Student: The target is an N-acetyltransferase from Kocuria: MTQNPEISLQHNAERNAIELFDGDQKIGEVDYLEAHTPDGAAAWNMVHTGVRPQHRNRGLASQLVRFAMETAREHDRKVIPSCPYIQVWLRKNPDYQDLTS

The starting nanobody, numbered sequentially along its chain, is: QVQLVESGGGLVQPGGSLRLSCAASGFTVKSANVAWFRQAPGKEREGVSWLFRSPRFKTYVDSVKDRFTISRHNANNTVYLQMNMLKPEDTAIYYCAAREGPHFRVSASSYSYWGQGTQVTVSS

The two are predicted to dock like this:
């Protein structure tokens, strides 16, 4: 039986987004704005998280957010979790709370 | 010339542990995306665990989550799969695979370099 072969994740720095694809079709994203924390550290204000309804699998959205958090860390960015999904996600994933102010 | 060589497979009782090794040559594991796949008799090859180089990101298929751990040891150019709480359903040939590139990919068809495989058998 052929598995769905083509889930991928990428950082699109030009669009300020972390993107989730199924093959060539974008099926989800985390969108951010460049920002600073109150004490002046560079940050990504993560304002939107979405996965298309046909592809809503709680595992995919969670992996998308975790990839976004690791990408922010790689770029030496704190995270401002303006998106409600990410606020909930961070409560379930305390290893990433060091990224927030 | 890229090579991946798996080792560490064997016969183990249910509930036991094994550590698989994937020794790389011809590239550095630091600069590559590495994954473990497995194939049981009569089944399609399925992804088990993935390790992406940048950003650091690792993930697992749901059936092995919290039992398996993938890790990279750059000093010996080796990737490991620690397998705990093994079940008969984990019986398969395990393959190490690698790809170079800036994107995270799940599908086996996205991986360019493959080892020969190592047999894991979980049986009482």
């Amino acid at each position: 039986m052929t598995q769905n072969p083509e889930i991928s994740l990428q950082h699109n720095a030009e669009r300020n987004a972390i993107e989730l694809f199924d093959g060539d079709q974008k099926i989800g994203e985390v969108d951010y704005l460049e920002a600073h924390t109150p004490d002046g550290a560079a940050a990504w204000n993560m304002v939107h998280t979405g996965v298309r309804p046909q592809h809503r699998n709680r595992g995919l959205a969670s992996q998308l957010v975790r990839f976004a958090m690791e990408t922010a860390r790689e770029h030496d960015r704190k995270v401002i979790p303006s998106c409600p999904y990410i606020q909930v996600w961070l409560r379930k994933n305390p290893d990433y709370q060091d990224l927030t102010s | 010339q890229v090579q991946l060589v798996e080792s560490g497979g064997g016969l183990v009782q249910p509930g036991g542990s094994l550590r698989l090794s994937c020794a790389a040559s011809g590239f550095t594991v630091k600069s590559a995306n590495v994954a473990w796949f497995r194939q049981a008799p009569g089944k399609e090859r399925e992804g088990v665990s993935w390790l992406f180089r940048s950003p650091r990101f690792k993930t697992y298929v749901d059936s092995v989550k919290d039992r398996f751990t993938i890790s990279r040891h750059n000093a010996n150019n080796t990737v490991y799969l620690q397998m705990n709480m093994l079940k008969p359903e984990d019986t398969a040939i395990y393959y190490c695979a690698a790809r170079e590139g800036p994107h995270f990919r799940v599908s086996a068809s996205s991986y360019s370099y493959w080892g020969q495989g190592t047999q894991v058998t979980v049986s009482s």

Tutor: Every structure and binding effect we discuss is computed, and none is measured.

Student: What happens when the nanobody takes R56G and S107R together?

Tutor: Computed binding goes down sharply. In the starting design, Arg56 in CDR2 only grazes the target's Glu70 and Glu74, while Ser107 in CDR3 rests against its Glu6. An arginine beside Glu6 sounds attractive, but the candidate has no reliable pose, so I can't trace the loss to either swap.

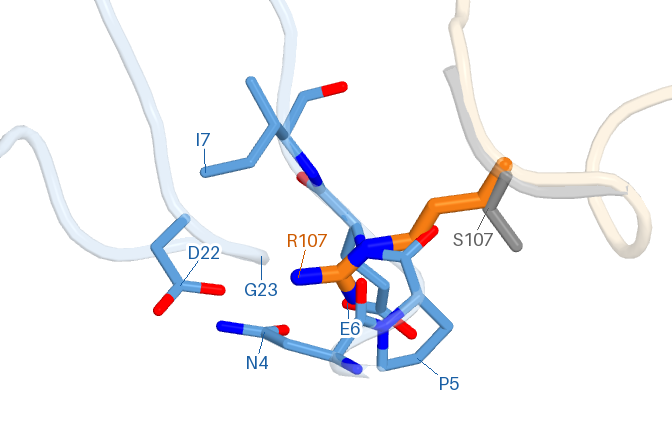
S107R is laid onto the earlier pose near the target's Pro5, Glu6 and Ile7, with the old side chain gray, the new one orange and target residues blue. Each close-up shows one of several predicted models, with close polar atoms joined by dashes; the discussion ignores those that don't recur across predictions.

Student: How about S54N with F57L, both in CDR2?

Tutor: The modelled interaction gets much weaker. The binder's Ser54 hydrogen-bonds to the target's Glu74, and its Phe57 lies against the target's Leu9, Arg66 and Phe67. Leucine may cover that patch less well than a broad ring, but the pose is uncertain and Asn54 could share the blame.

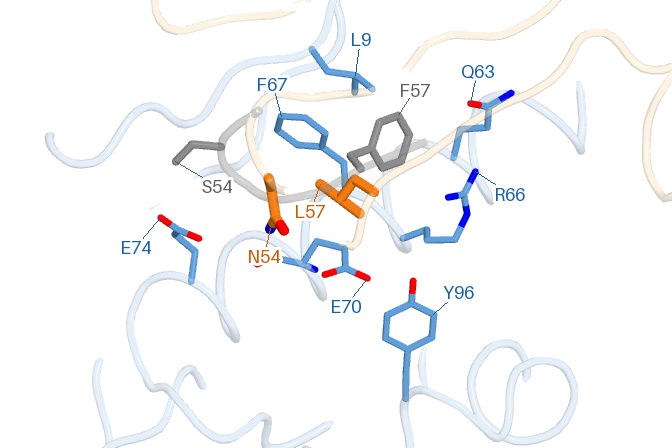
S54N and F57L are placed on the earlier pose among the target's Leu9, Arg66, Phe67 and Glu74.

Student: And F104L alone, in CDR3?

Tutor: That is expected to hurt badly. The binder's Phe104 pairs its backbone with the target's Leu9 and presses against both Leu9 and Phe67. Leucine offers the same backbone, yet no dependable pose emerges. I infer that being hydrophobic is not enough here, and that the ring's size or flatness matters.

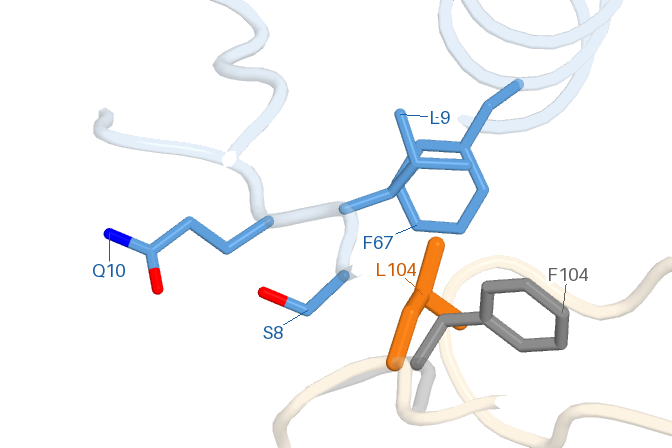
F104L is overlaid on the earlier pose beside the target's Leu9 and Phe67.

Student: What do P55Q and S107F do?

Tutor: They are predicted to diminish binding greatly. Pro55 in CDR2 nestles against the target's helix at Phe67, Glu70 and Thr71. Glutamine gives up that compact, rigid ring, while phenylalanine at binder position 107 adds bulk near the target's Glu6. Either could be disruptive, and the placement is too uncertain to say which.

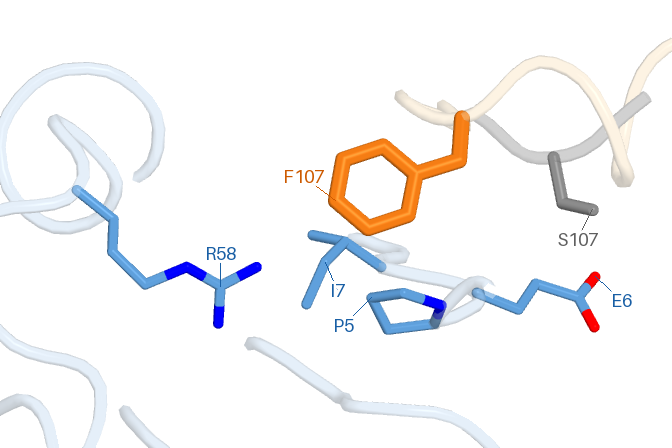
S107F is shown with the target's Pro5, Glu6 and Ile7.

Student: Suppose F52A accompanies F104L.

Tutor: The candidate is inferior by the score. Phe52 in CDR2 touches the target's Phe67, as Phe104 does, so two rings are stripped from the same aromatic partner. The drop is smaller than with F104L alone, but neither candidate has a trustworthy pose, so I wouldn't read alanine as a repair.

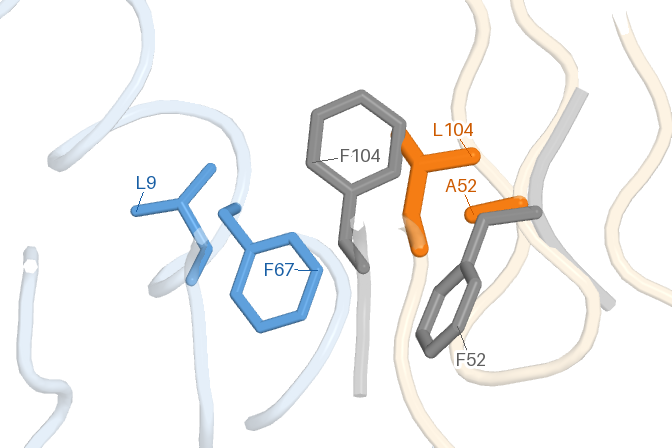
F52A and F104L are laid onto the earlier pose near the target's Leu9 and Phe67.

Student: What about S54R by itself?

Tutor: Computed binding goes up, and this candidate replaces the starting design as the incumbent. Where the binder's serine makes a hydrogen bond to the target's Glu74, arginine lies against that residue and forms a salt bridge with it. A long, positively charged side chain appears to suit this acidic spot on the helix.

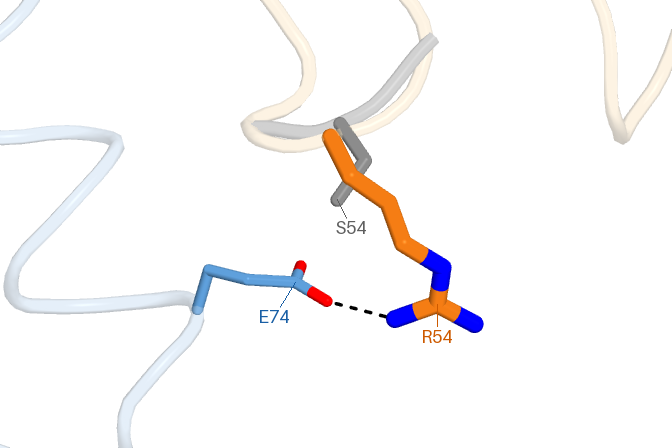
S54R is shown beside the target's Glu74.

Student: How do V106S and S107V fare in CDR3?

Tutor: The modelled interaction gets stronger, and both swaps carry forward. In the Arg54 design, Val106 touches the target's Pro5 and Ile7 and pairs its backbone with Ile7. Serine keeps that pairing and adds a side-chain hydrogen bond to the Ile7 backbone. The binder's position 107 trades a backbone bond with the target's Pro5 for valine packing against Glu6, and the binder's Phe104 now reaches Ile7 too. This candidate alone can't divide the credit.

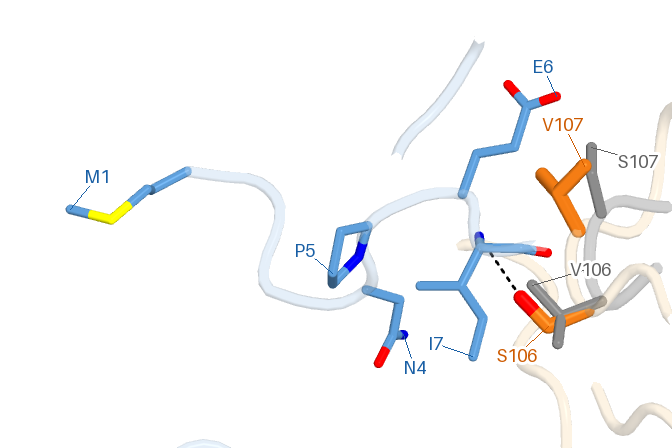
V106S and S107V are shown along the target's Pro5, Glu6 and Ile7.

Student: What comes of P55L with H103S?

Tutor: The pair is far inferior to the incumbent by the score. Leu55 still meets the target's Phe67 and Glu70 but misses Thr71. In CDR3, His103 leans on the target's Gln10 and hydrogen-bonds to it, whereas serine hardly reaches it. The binder also loses the bonds from Lys58 to the target's Arg66 and from Arg105 to its Ser8. The binder's Arg53 gains a salt bridge with Glu74, but its Arg56 comes near the target's like-charged Arg73. Both loops seem unsettled.

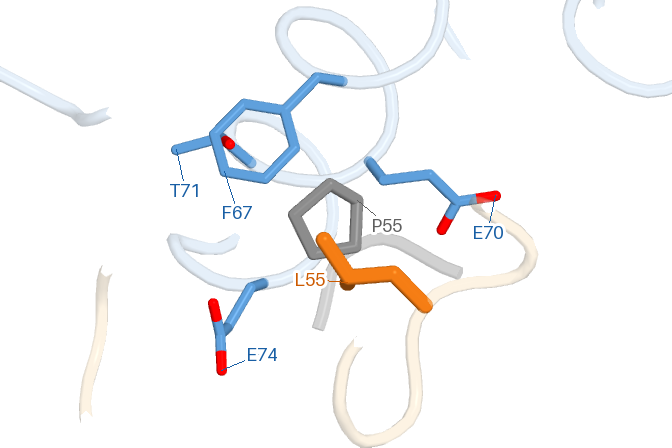
P55L is shown near the target's Phe67, Glu70, Thr71 and Glu74, with the old binder laid onto the new pose.

Student: What if S106V restores the valine while Val107 stays?

Tutor: That is expected to hurt. Valine keeps the backbone pairing with the target's Ile7 and packs against it, but has no hydroxyl for the extra hydrogen bond. The binder's Phe104 also loses touch with Ile7, and its Arg105 with Ser8. This isolates Ser106 as useful, probably because a hydroxyl can engage the exposed backbone of the target's strand.

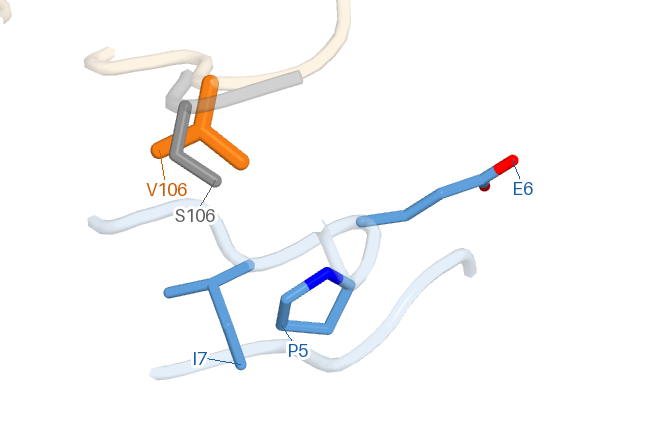
S106V is shown next to the target's Pro5, Glu6 and Ile7.

Student: And P55L paired with K58T?

Tutor: Computed binding goes down. Leu55 sits against the target's Glu70 and Glu74, abandoning proline's contacts with Phe67 and Thr71. In CDR2, Lys58 bonds through its backbone to the target's Arg66, but Thr58 only brushes that residue. Threonine has the same backbone atoms, so the loop may have shifted, though neither swap is isolated.

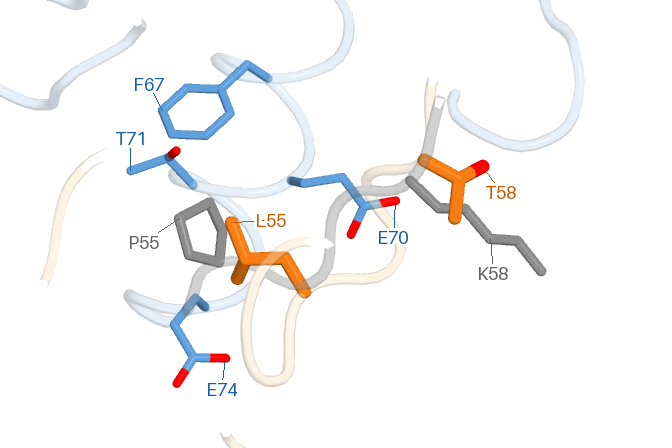
P55L and K58T are shown with the target's Phe67, Glu70, Thr71 and Glu74.

Student: Does R56K change anything?

Tutor: The modelled interaction stays about level, and the incumbent keeps Arg56. Arginine and lysine both just skim the target's Glu70. Exchanging one positive side chain for another at the fringe seems to matter little.

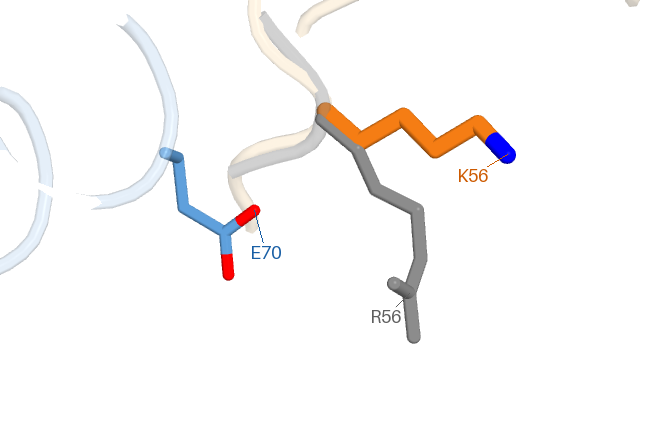
R56K is shown near the target's Glu70.

Student: What about F52H together with K58T?

Tutor: They are predicted to boost binding, giving a new incumbent. Histidine keeps a flat ring against the target's Phe67, and with Pro55 present, the binder's Thr58 retains the backbone bond to the target's Arg66. The contacts are essentially unchanged and don't explain the gain. Removing a positive charge near Arg66 might help, but that is a guess.

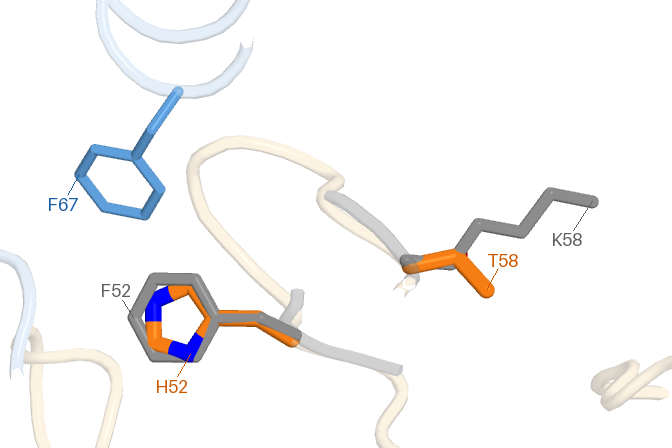
F52H and K58T are shown with the target's Phe67.

Student: How does H52V compare with that?

Tutor: The modelled interaction gets far weaker, and no pose can be trusted. His52 lies against the target's Phe67, and short, branched valine presumably cannot replace that contact. Since phenylalanine and histidine both fit, this binder position seems to need a ring more than it needs hydrophobicity.

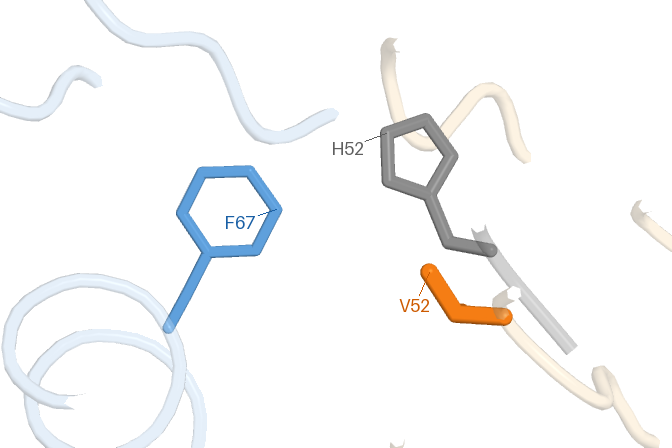
H52V is shown beside the target's Phe67.

Student: What happens with H103L and R105H in CDR3?

Tutor: Computed binding falls steeply. The incumbent's His103 rests on the target's Gln10, and its Arg105 hydrogen-bonds to Ser8. Leucine is nonpolar and histidine is shorter than arginine, so both may suit these polar strand residues poorly. Without a credible pose, I can't separate their effects.

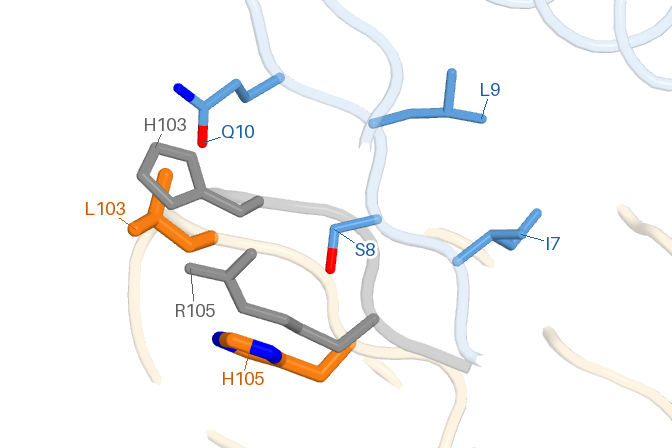
H103L and R105H are laid onto the earlier pose along the target's Ser8, Leu9 and Gln10.

Student: And F104Y with S106L?

Tutor: That combination is expected to hurt a great deal. Tyr104 preserves the backbone pairing with the target's Leu9 and the packing on Leu9 and Phe67. Leu106 touches the target's Ile7 but loses both the backbone and side-chain bonds to it, and the binder's Thr59 in CDR2 lets go of the target's Gln63. I suspect the leucine, given valine's showing there, though tyrosine's hydroxyl isn't cleared.

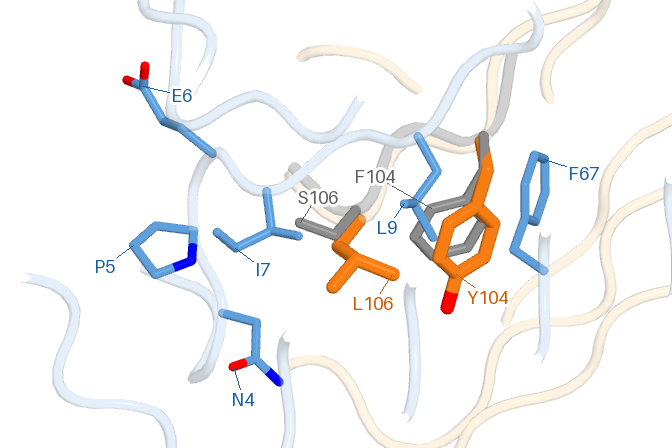
F104Y and S106L are shown with the target's Ile7, Leu9 and Phe67.

Student: What do T58I and S106T give?

Tutor: Computed binding is essentially unchanged, so the incumbent stays. Ile58 keeps the backbone bond to the target's Arg66, and Thr106 bonds to its Ile7 just as serine does. The binder's Val61 and Asp62 pick up contacts with the target's Asn4 and Gln3, while Thr59 loses Gln63. Threonine is shaped like valine but has a hydroxyl, which supports the idea that the hydroxyl counts at 106.

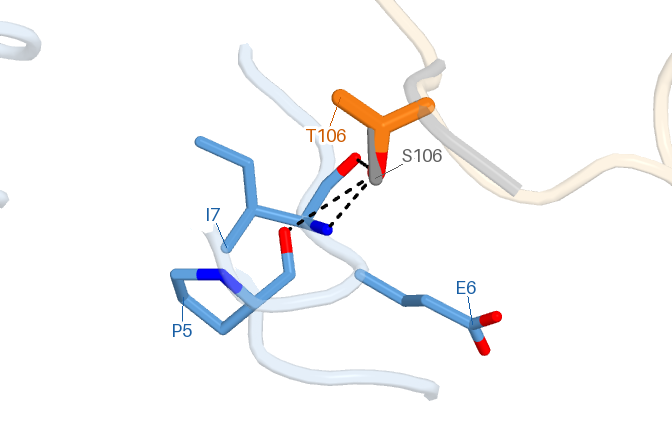
S106T is shown beside the target's Pro5, Glu6 and Ile7.

Student: How about H52Q with S109R?

Tutor: The candidate is much inferior by the score. The nanobody adopts a different pose, with Gln52 hydrogen-bonding to the target's Asn45 and Ser82 instead of meeting Phe67. Position 109 in CDR3 makes no lasting contact as serine or arginine. Losing the ring at 52 is a plausible cause, though Arg109 could act indirectly.

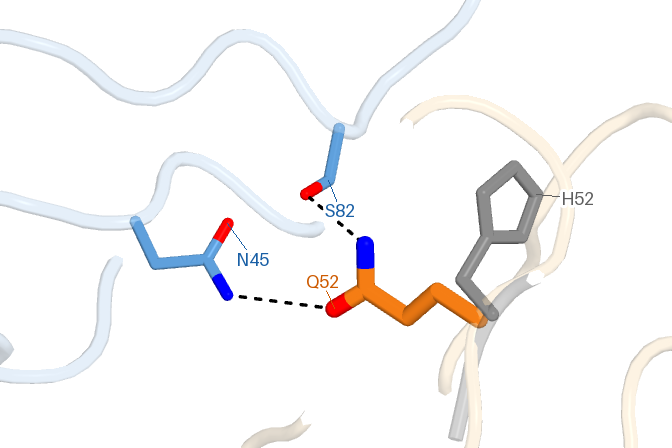
H52Q is shown with the target's Asn45 and Ser82, with the old binder laid onto the new pose.

Student: And P55G with R56G?

Tutor: They are predicted to diminish binding severely. Gly55 has none of proline's hold on the target's Phe67, Glu70 and Thr71, and the binder's Thr58 loses Arg66. New bonds do form, from the binder's Gly56 backbone, Arg53, Arg105 and Ser106 to the target's Tyr96, Glu74, Gln10 and Pro5 backbone, respectively. They don't compensate, perhaps because adjacent glycines leave CDR2 too flexible and too bare.

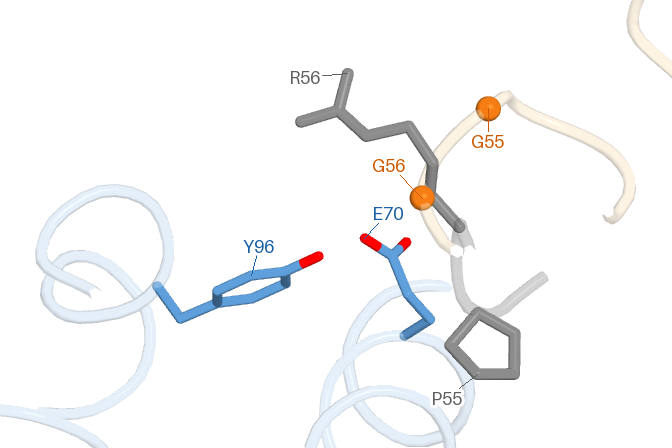
P55G and R56G are shown near the target's Glu70 and Tyr96, with the old binder laid onto the new pose.

Student: Which design is best overall?

Tutor: The incumbent carrying F52H, S54R, K58T, V106S and S107V. Its predicted binding is far stronger than the starting design's, and its interface is modelled with confidence: QVQLVESGGGLVQPGGSLRLSCAASGFTVKSANVAWFRQAPGKEREGVSWLHRRPRFTTYVDSVKDRFTISRHNANNTVYLQMNMLKPEDTAIYYCAAREGPHFRSVASSYSYWGQGTQVTVSS

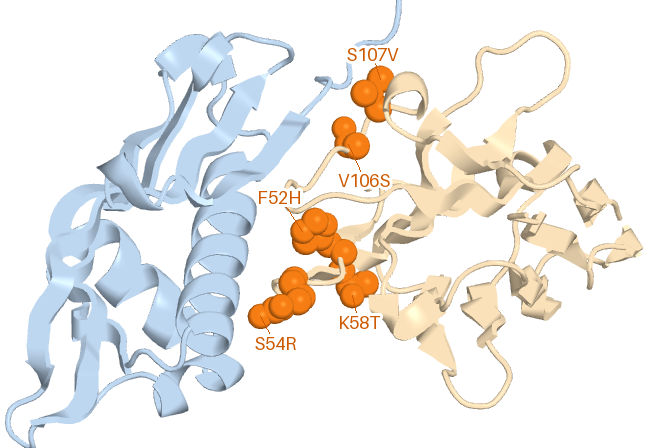
The final complex shows the target in pale blue and the binder in pale orange, with side chains that differ from the start as orange spheres.

Student: So what does this target want from a binder?

Tutor: The predictions favor covering the target's Phe67 and neighboring Leu9 with rings: histidine or phenylalanine at binder position 52, proline at 55, and phenylalanine at 57 and 104. On the target's helix, they favor Arg54 for a salt bridge with Glu74, and a backbone bond from binder position 58 to Arg66, which several side chains allow.

Along the target's strand, they favor CDR3 pairing its backbone with Ile7 and Leu9, helped by a small hydroxyl side chain at 106. The best design also sets His103, Arg105 and Val107 against the target's Gln10, Ser8 and Glu6, though swaps there always come with others.

They disfavor dropping the ring at binder position 52 or 104, or putting a purely hydrophobic side chain at 106. Replacing Pro55, or adding bulk at 107, also looks risky, on evidence from paired swaps only.